The target is base plate wedge protein 53 from Microbulbifer.

Target sequence: MDEDFAPRESDLSQTYREGDVTVQIDIYEDGEGGWLLEIVDENNNSTVWEDSFDTEQEALDEALDALREEGIAAFVGPVQEADEHW

Starting nanobody, numbered sequentially along the chain: ELQLVESGGGLVQAGGSLTVSCAASGSGFALYTMGWSRQAPGKERELVAEISPKGTYNYADTVKGRFTISRDNAKNTLYLQMNSLKPEDTAMYYCAARKRSAKYSEDTAYWGQGTQVTVSG

Modelled complex:
């Protein structure tokens, strides 16, 4: 059985809020000893970092740095239900 | 770059079940949000289901409770289990992959050529 439905998520995963906008900072195992990072908005738009991090804390630090530098709006997208979004 | 090939389509009786598969080749499968869309004759393509890199999924209301999306990152394969099929599920089913990269600030999307599902009755 080789399906990977729900990789182990770090306890450092957290909600990040700025004004009325909320995103999830999701940190989870890559299956090879490292950690993947994505930021997911309220409409399930996912922004990914392509390289794994050695530690959970490095992933969190990068997520917080990116949110502070780019602003939360950079990670927010439209609702995924219309053909114009695929 | 990711190339996607669907398989498993066919003719099935109403109330029946079918699994369609999408084999991906290329790099970075684990980083993509994967999805299934369908297009019936004379209709616009519609999203059926999608599954994020960490396994969070989203379903169209018309298929909730009947269809299950899943992925196997070790085999670079996406699945759609379709149960309680209805004639209105008849369509060409397309595999799609999309990625929004933090580093490159760009969206990437790839599509397969589709597999036909026909539900009779």
């Amino acid at each position: 059985m080789d399906e990977d439905f729900a990789p182990r998520e770090s306890d450092l995963s957290q909600t990040y809020r700025e004004g009325d906008v909320t995103v999830q900072i999701d940190i989870y195992e890559d299956g090879e000893g490292g950690w993947l990072l994505e930021i997911v908005d309220e409409n399930n738009n996912s922004t990914v970092w392509e390289d794994s991090f050695d530690t959970e804390q490095e992933a969190l630090d990068e997520a917080l740095d990116a949110l502070r530098e780019e602003g939360i709006a950079a990670f927010v997208g439209p609702v995924q239900e219309a053909d114009e979004h695929w | 770059e990711l190339q996607l090939v669907e398989s498993g389509g066919g003719l099935v009786q109403a109330g029946g079940s079918l699994t369609v598969s999408c084999a991906a080749s290329g790099s970075g499968f684990a980083l993509y949000t994967m999805g299934w869309s369908r297009q019936a004759p004379g209709k616009e393509r519609e999203l059926v289901a999608e599954i994020s890199p960490k396994g969070t999924y989203n379903y169209a209301d018309t298929v909730k409770g009947r269809f299950t999306i899943s992925r196997d990152n070790a085999k670079n394969t996406l699945y759609l289990q379709m149960n309680s099929l209805k004639p209105e599920d008849t369509a060409m089913y397309y595999c799609a992959a999309r990625k929004r990269s933090a580093k490159y600030s760009e969206d990437t999307a790839y599509w397969g050529q589709g597999t036909q599902v026909t539900v009779s009755g």

All structures and outcomes described here are computed predictions, not experimental measurements.

Round 1 makes the mutation A102Y in CDR3, where the alanine rests against target W49 and shares a backbone hydrogen bond with target V48. The variant is predicted to perform better than the starting design and becomes the parent for further mutations. The tyrosine keeps both contacts, reaches the target's helical residues A66, E70 and F75, and hydrogen-bonds to E70. It probably helps by covering surface that alanine cannot reach.

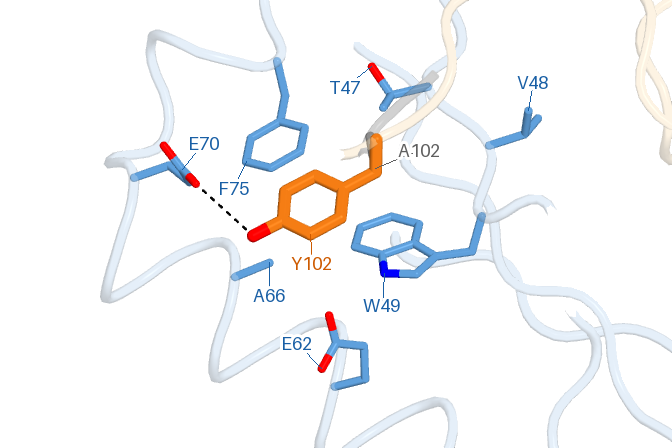
A102Y near target W49, A66, E70 and F75, with the old side chain gray, the new one orange and target residues blue. Only one of the repeated predictions is pictured each time, with dashes for its possible hydrogen bonds; a bond that most other predictions lack is treated as absent in the text.

Round 2 pairs P53I in CDR2 with S101L in CDR3. The proline lies against target E38, and the serine hydrogen-bonds to target E50. Calculations indicate that the pair is about neutral toward complex formation, so the parent stays. The isoleucine meets target Y28 and V48, while the leucine touches target E50 without a hydrogen bond, and binder K99 loses its salt bridge there. New nonpolar contact may offset the lost polar interactions.

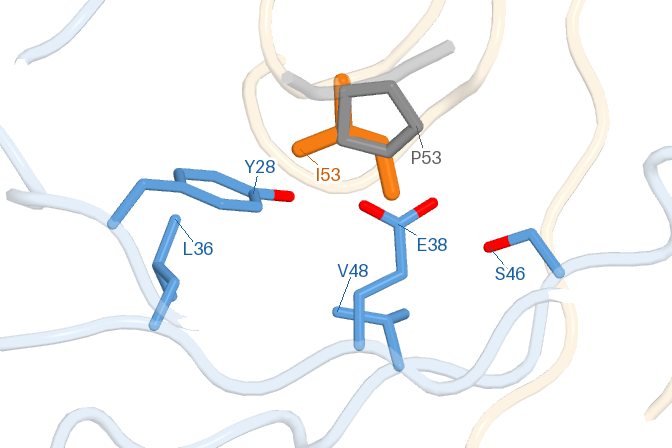
P53I among target Y28, E38 and V48.

Round 3 tries S52T in CDR2, where the serine only grazes target E38. Following the mutation, the modelled complex is more stable, and T52 is carried forward. The threonine sits against target S46, and the backbone of binder K54 gains a hydrogen bond to target E38, although binder E50 loses one to target W86. The branched side chain may help settle the loop.

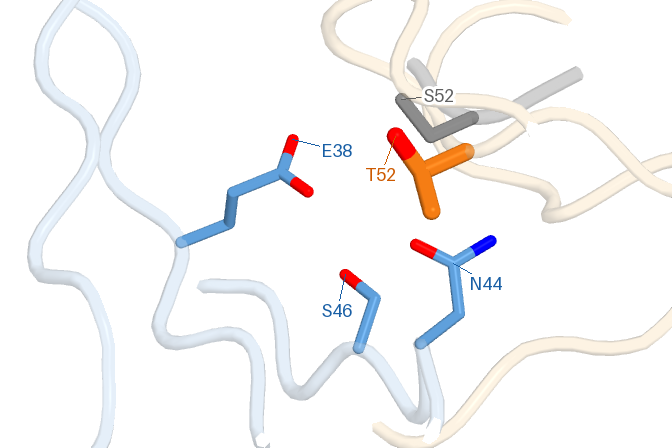
S52T beside target E38, N44 and S46.

Round 4 combines N58G in CDR2 with K99V in CDR3. The asparagine brushes target N44, while the lysine lies along target V48 and forms a salt bridge with target E50. With both introduced, predicted binding declines, and neither is kept. The valine scarcely reaches V48 and cannot pair with the glutamate. That is a plausible cost, though the glycine may also loosen CDR2.

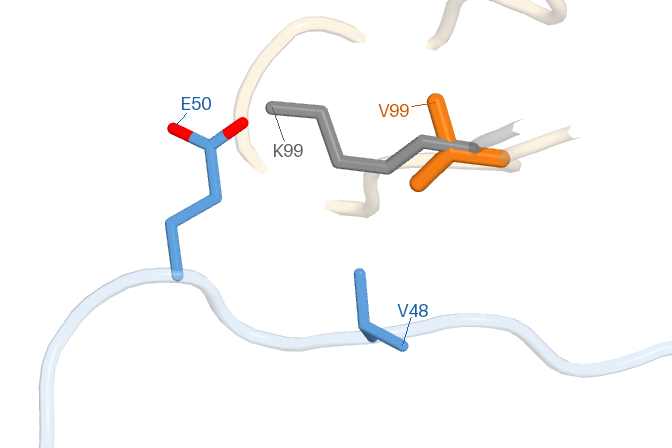
K99V beside target V48 and E50.

Round 5 tests P53R, replacing the proline that contacts target E38. The variant is predicted to perform worse than the parent and is dropped. The arginine forms a salt bridge with E38 and hydrogen bonds to target Y28 and the backbone of target L37 and W49. However, the binder shifts and loses contacts with target Q80 and E9. Accommodating the long side chain may cost more than its bonds return.

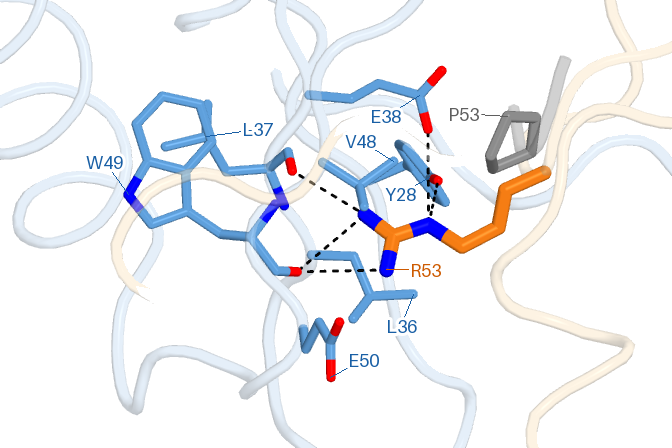
P53R among target Y28, L37, E38 and W49.

Round 6 makes Y102F, removing the hydroxyl that hydrogen-bonds to target E70. Calculations indicate that this disfavors complex formation, so the tyrosine stays. The phenylalanine retains the backbone bond to target V48 and the packing against target W49, A66, E70 and F75. Only the side-chain hydrogen bond disappears, which suggests that the hydroxyl itself contributes.

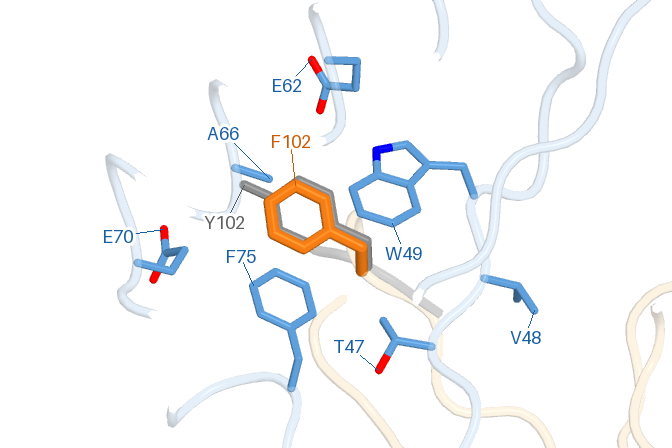
Y102F near target W49, A66, E70 and F75.

Round 7 applies P53I alone to the proline beside target E38. The resulting complex is computed to be less stable, and the parent is retained. The isoleucine again touches target Y28 and V48, but contacts with target Q80 and E9 are lost, as with arginine. Proline may better preserve how the binder sits. Round 2 had a different parent and a second mutation, either of which could explain its neutral result.

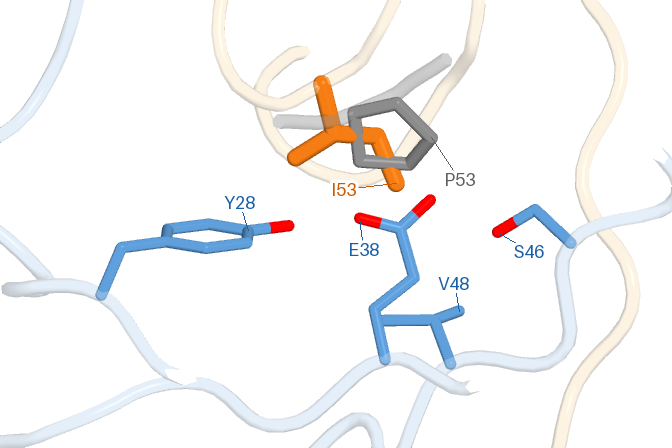
P53I with target Y28, E38, S46 and V48.

Round 8 introduces L31I in CDR1, where the leucine leans on target E50. Predicted binding declines, and the leucine remains. The isoleucine adds contacts with target L36 and V48, and binder E50 regains its hydrogen bond to target W86, but contacts with target Q80 and E9 are lost. Branching nearer the backbone may improve the local fit at the expense of other sites.

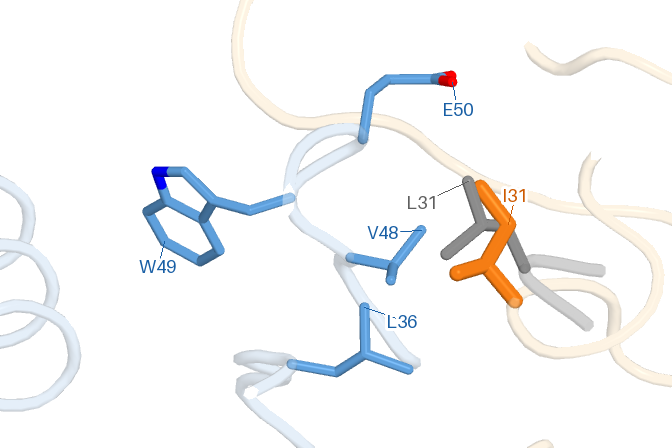
L31I near target L36, V48 and E50.

Round 9 tries P53W, putting a large aromatic ring where proline meets target E38. The variant is predicted to perform far worse than the parent and is discarded. The tryptophan lies against target P7 and Y28, the binder moves, and binder K54 loses its backbone hydrogen bond to E38. The ring is probably too bulky for this site.

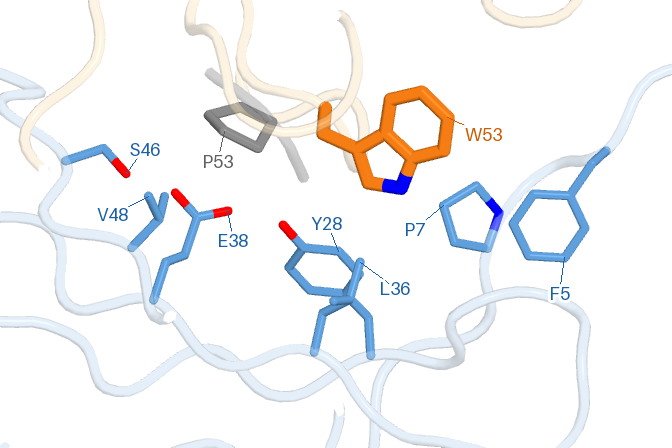
P53W among target P7, Y28 and E38.

Round 10 makes G55A in CDR2, where the glycine has only marginal contact with target F5. Calculations indicate that the mutation disfavors complex formation, and it is not kept. The alanine's contact is just as marginal, so the contacts do not explain the result. The loop may need a backbone shape that glycine adopts more easily.

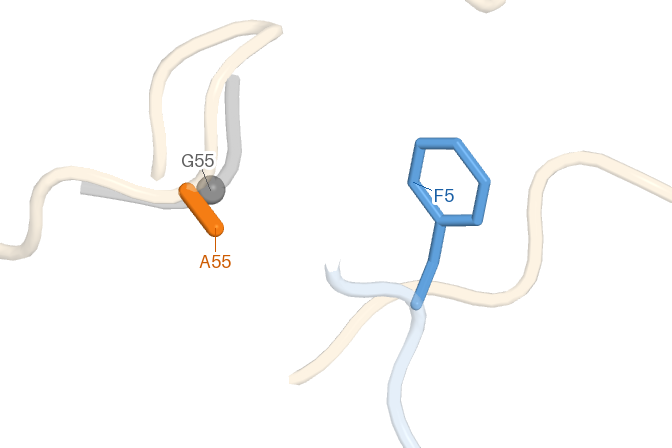
G55A beside target F5.

Round 11 combines A97V and Y102W in CDR3. The alanine skims target W86, while the tyrosine covers the patch around target W49 and hydrogen-bonds to target E70. Following these mutations, the modelled complex is less stable, and the parent stands. The valine still hardly meets W86. The tryptophan keeps the packing and adds target T47 but lacks the bond to E70. That loss echoes round 6, although the valine could share responsibility.

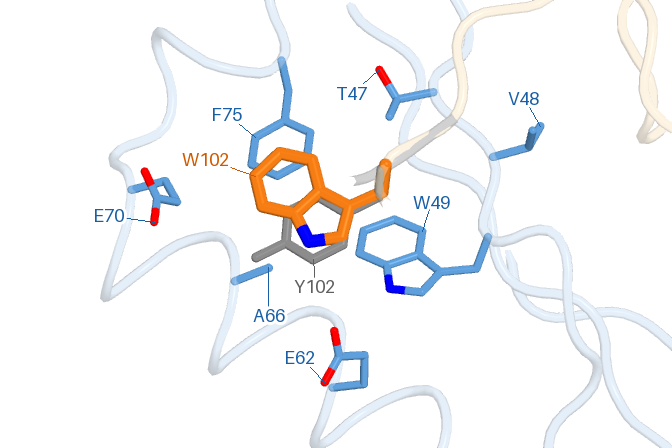
Y102W near target T47, W49, E70 and F75.

Round 12 pairs P53K with K54H in CDR2. The proline touches target E38, while the lysine lies against target E9, D26 and Y28, with a salt bridge to E9. When both enter the parent, predicted binding declines sharply, and they are dropped. The variant cannot be placed reliably on the target, so its contacts are unknown. Losing the lysine's reach into an acidic patch and losing the proline's rigidity are both possible causes.

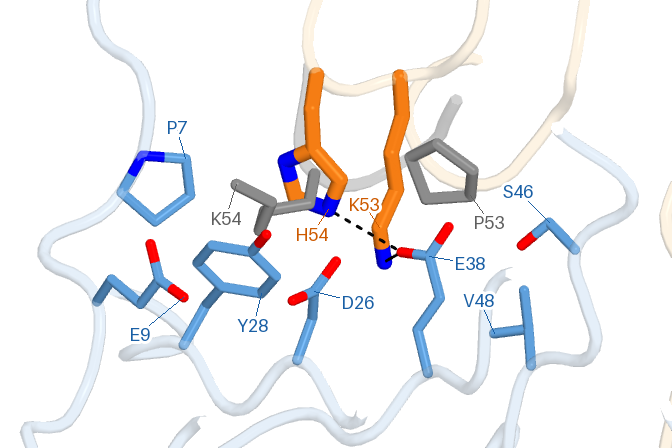
P53K and K54H near target E9, D26, Y28 and E38.

Round 13 tests R100T in CDR3. The arginine hydrogen-bonds to the backbone of target A74, and its own backbone pairs with that of target V48. The variant is predicted to perform on par with the parent, which stays. The threonine preserves the backbone pairing and touches target T47 but gives up the bond to A74. The main chain seems to matter more here than the side chain.

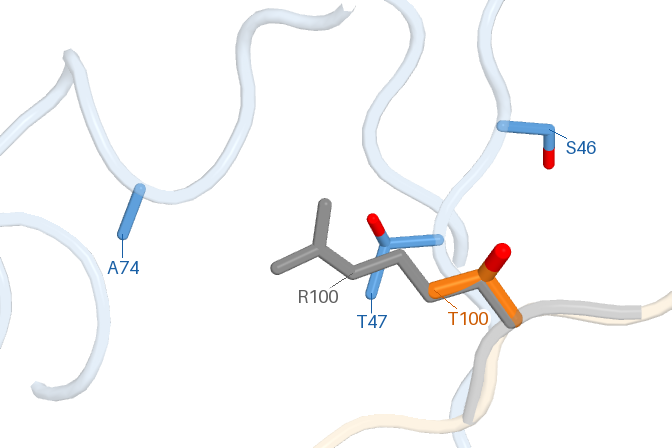
R100T beside target S46, T47 and A74.

Round 14 combines E50K in the binder's CDR2 with K103S in CDR3. The glutamate rests on target Q80, and the lysine has no lasting target contact. Calculations indicate that the pair strongly favors complex formation, and the variant becomes the parent. Binder K50 hydrogen-bonds to target Q80 and the backbone of target N43 and N44, and also lies against target W86. Binder S103 hydrogen-bonds to the backbone of target E50, and binder N58 gains a bond to target N44. Lysine plausibly suits the backbone oxygens of this acidic target better than glutamate does, but neither mutation is tested alone.

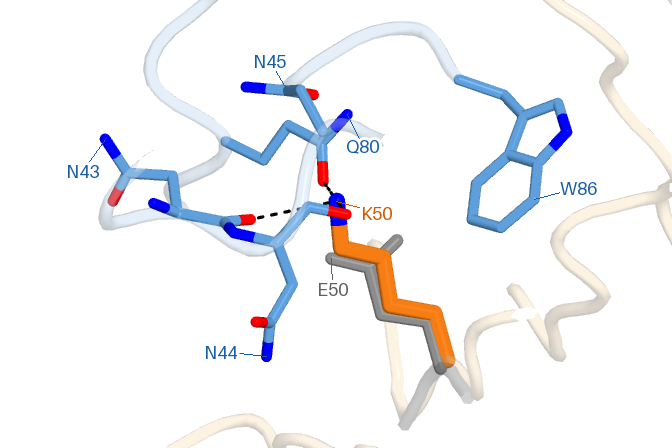
Binder E50K among target N43, N44, Q80 and W86.

Round 15 joins P53R with Y104D in CDR3. The proline contacts target E38, and the tyrosine rests against target E50. The complex is computed to be less stable, so neither is kept. The arginine makes the same bonds as in round 5, while the aspartate places a negative charge near target E50, and binder S103 loses its packing there. Charge repulsion may add to the cost of replacing the proline.

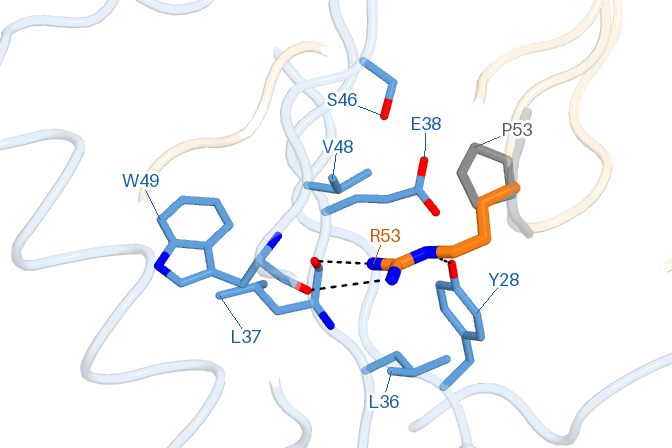
P53R with target Y28, L36, E38 and V48.

Round 16 pairs L31T with K54W. The leucine touches target E50, and the lysine forms salt bridges with target E9 and D26. With these mutations, predicted binding falls steeply, and the parent is unchanged. No dependable bound arrangement emerges. As in round 12, removing the lysine from its acidic partners is a likely cause, but again a second mutation prevents a firm assignment.

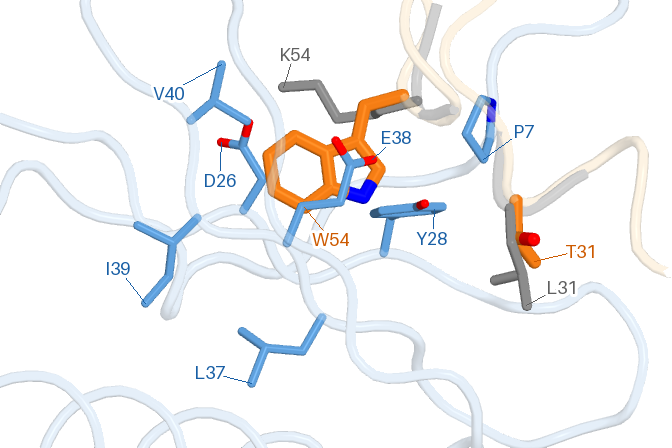
K54W and L31T laid onto the parent's pose, with target P7, D26, Y28 and E38.

Round 17 makes G35L in CDR1 and A109V in CDR3, both at residues that just brush target W86. The variant is predicted to perform about as well as the parent and is not adopted. Neither new side chain holds a contact with the target, and binder T33, A96 and R98 lose theirs with W86. The contacts do not explain why this costs so little.

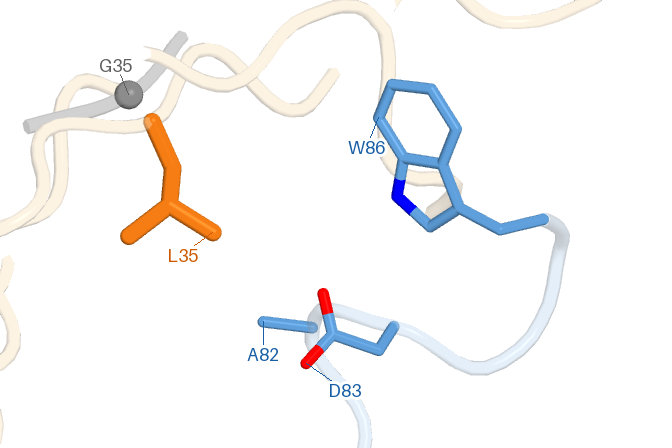
G35L near target A82, D83 and W86.

The best design overall comes from round 14. It carries E50K, S52T, A102Y and K103S, has a confidently modelled interface, and is predicted to bind far better than the starting nanobody.

Final sequence: ELQLVESGGGLVQAGGSLTVSCAASGSGFALYTMGWSRQAPGKERELVAKITPKGTYNYADTVKGRFTISRDNAKNTLYLQMNSLKPEDTAMYYCAARKRSYSYSEDTAYWGQGTQVTVSG

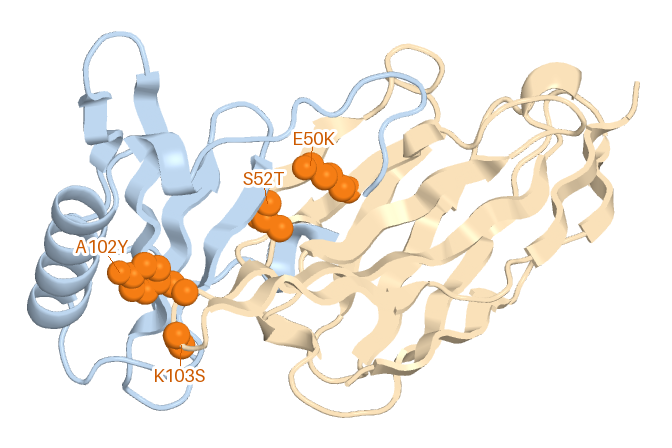
The whole final complex, with the target pale blue, the binder pale orange and side chains that differ from the start as orange spheres.

The predictions favor a binder whose CDR3 pairs with the target strand at V48 through the backbone of positions 100 and 102. Position 100 accepts arginine or threonine. Position 102 does best with tyrosine, whose ring covers target W49, A66 and F75 while its hydroxyl reaches target E70. Around target E50, the favored binder offers a positive K99 and small hydrogen-bonding serines at 101 and 103, flanked by L31 and Y104.

In CDR2, the predictions favor threonine at 52, proline at 53 and glycine at 55. They also favor lysine at 50, facing target N43, N44 and Q80, and at 54, facing target E9 and D26, although the evidence for these lysines, and for positions 99, 101, 103 and 104, comes from paired mutations. Binder framework residues L47 and W111 add nonpolar packing against target W86. The changes to avoid are larger side chains at 53, loss of positive charge at 54 or 99, a ring without the hydroxyl at 102, and a new acidic residue beside target E50.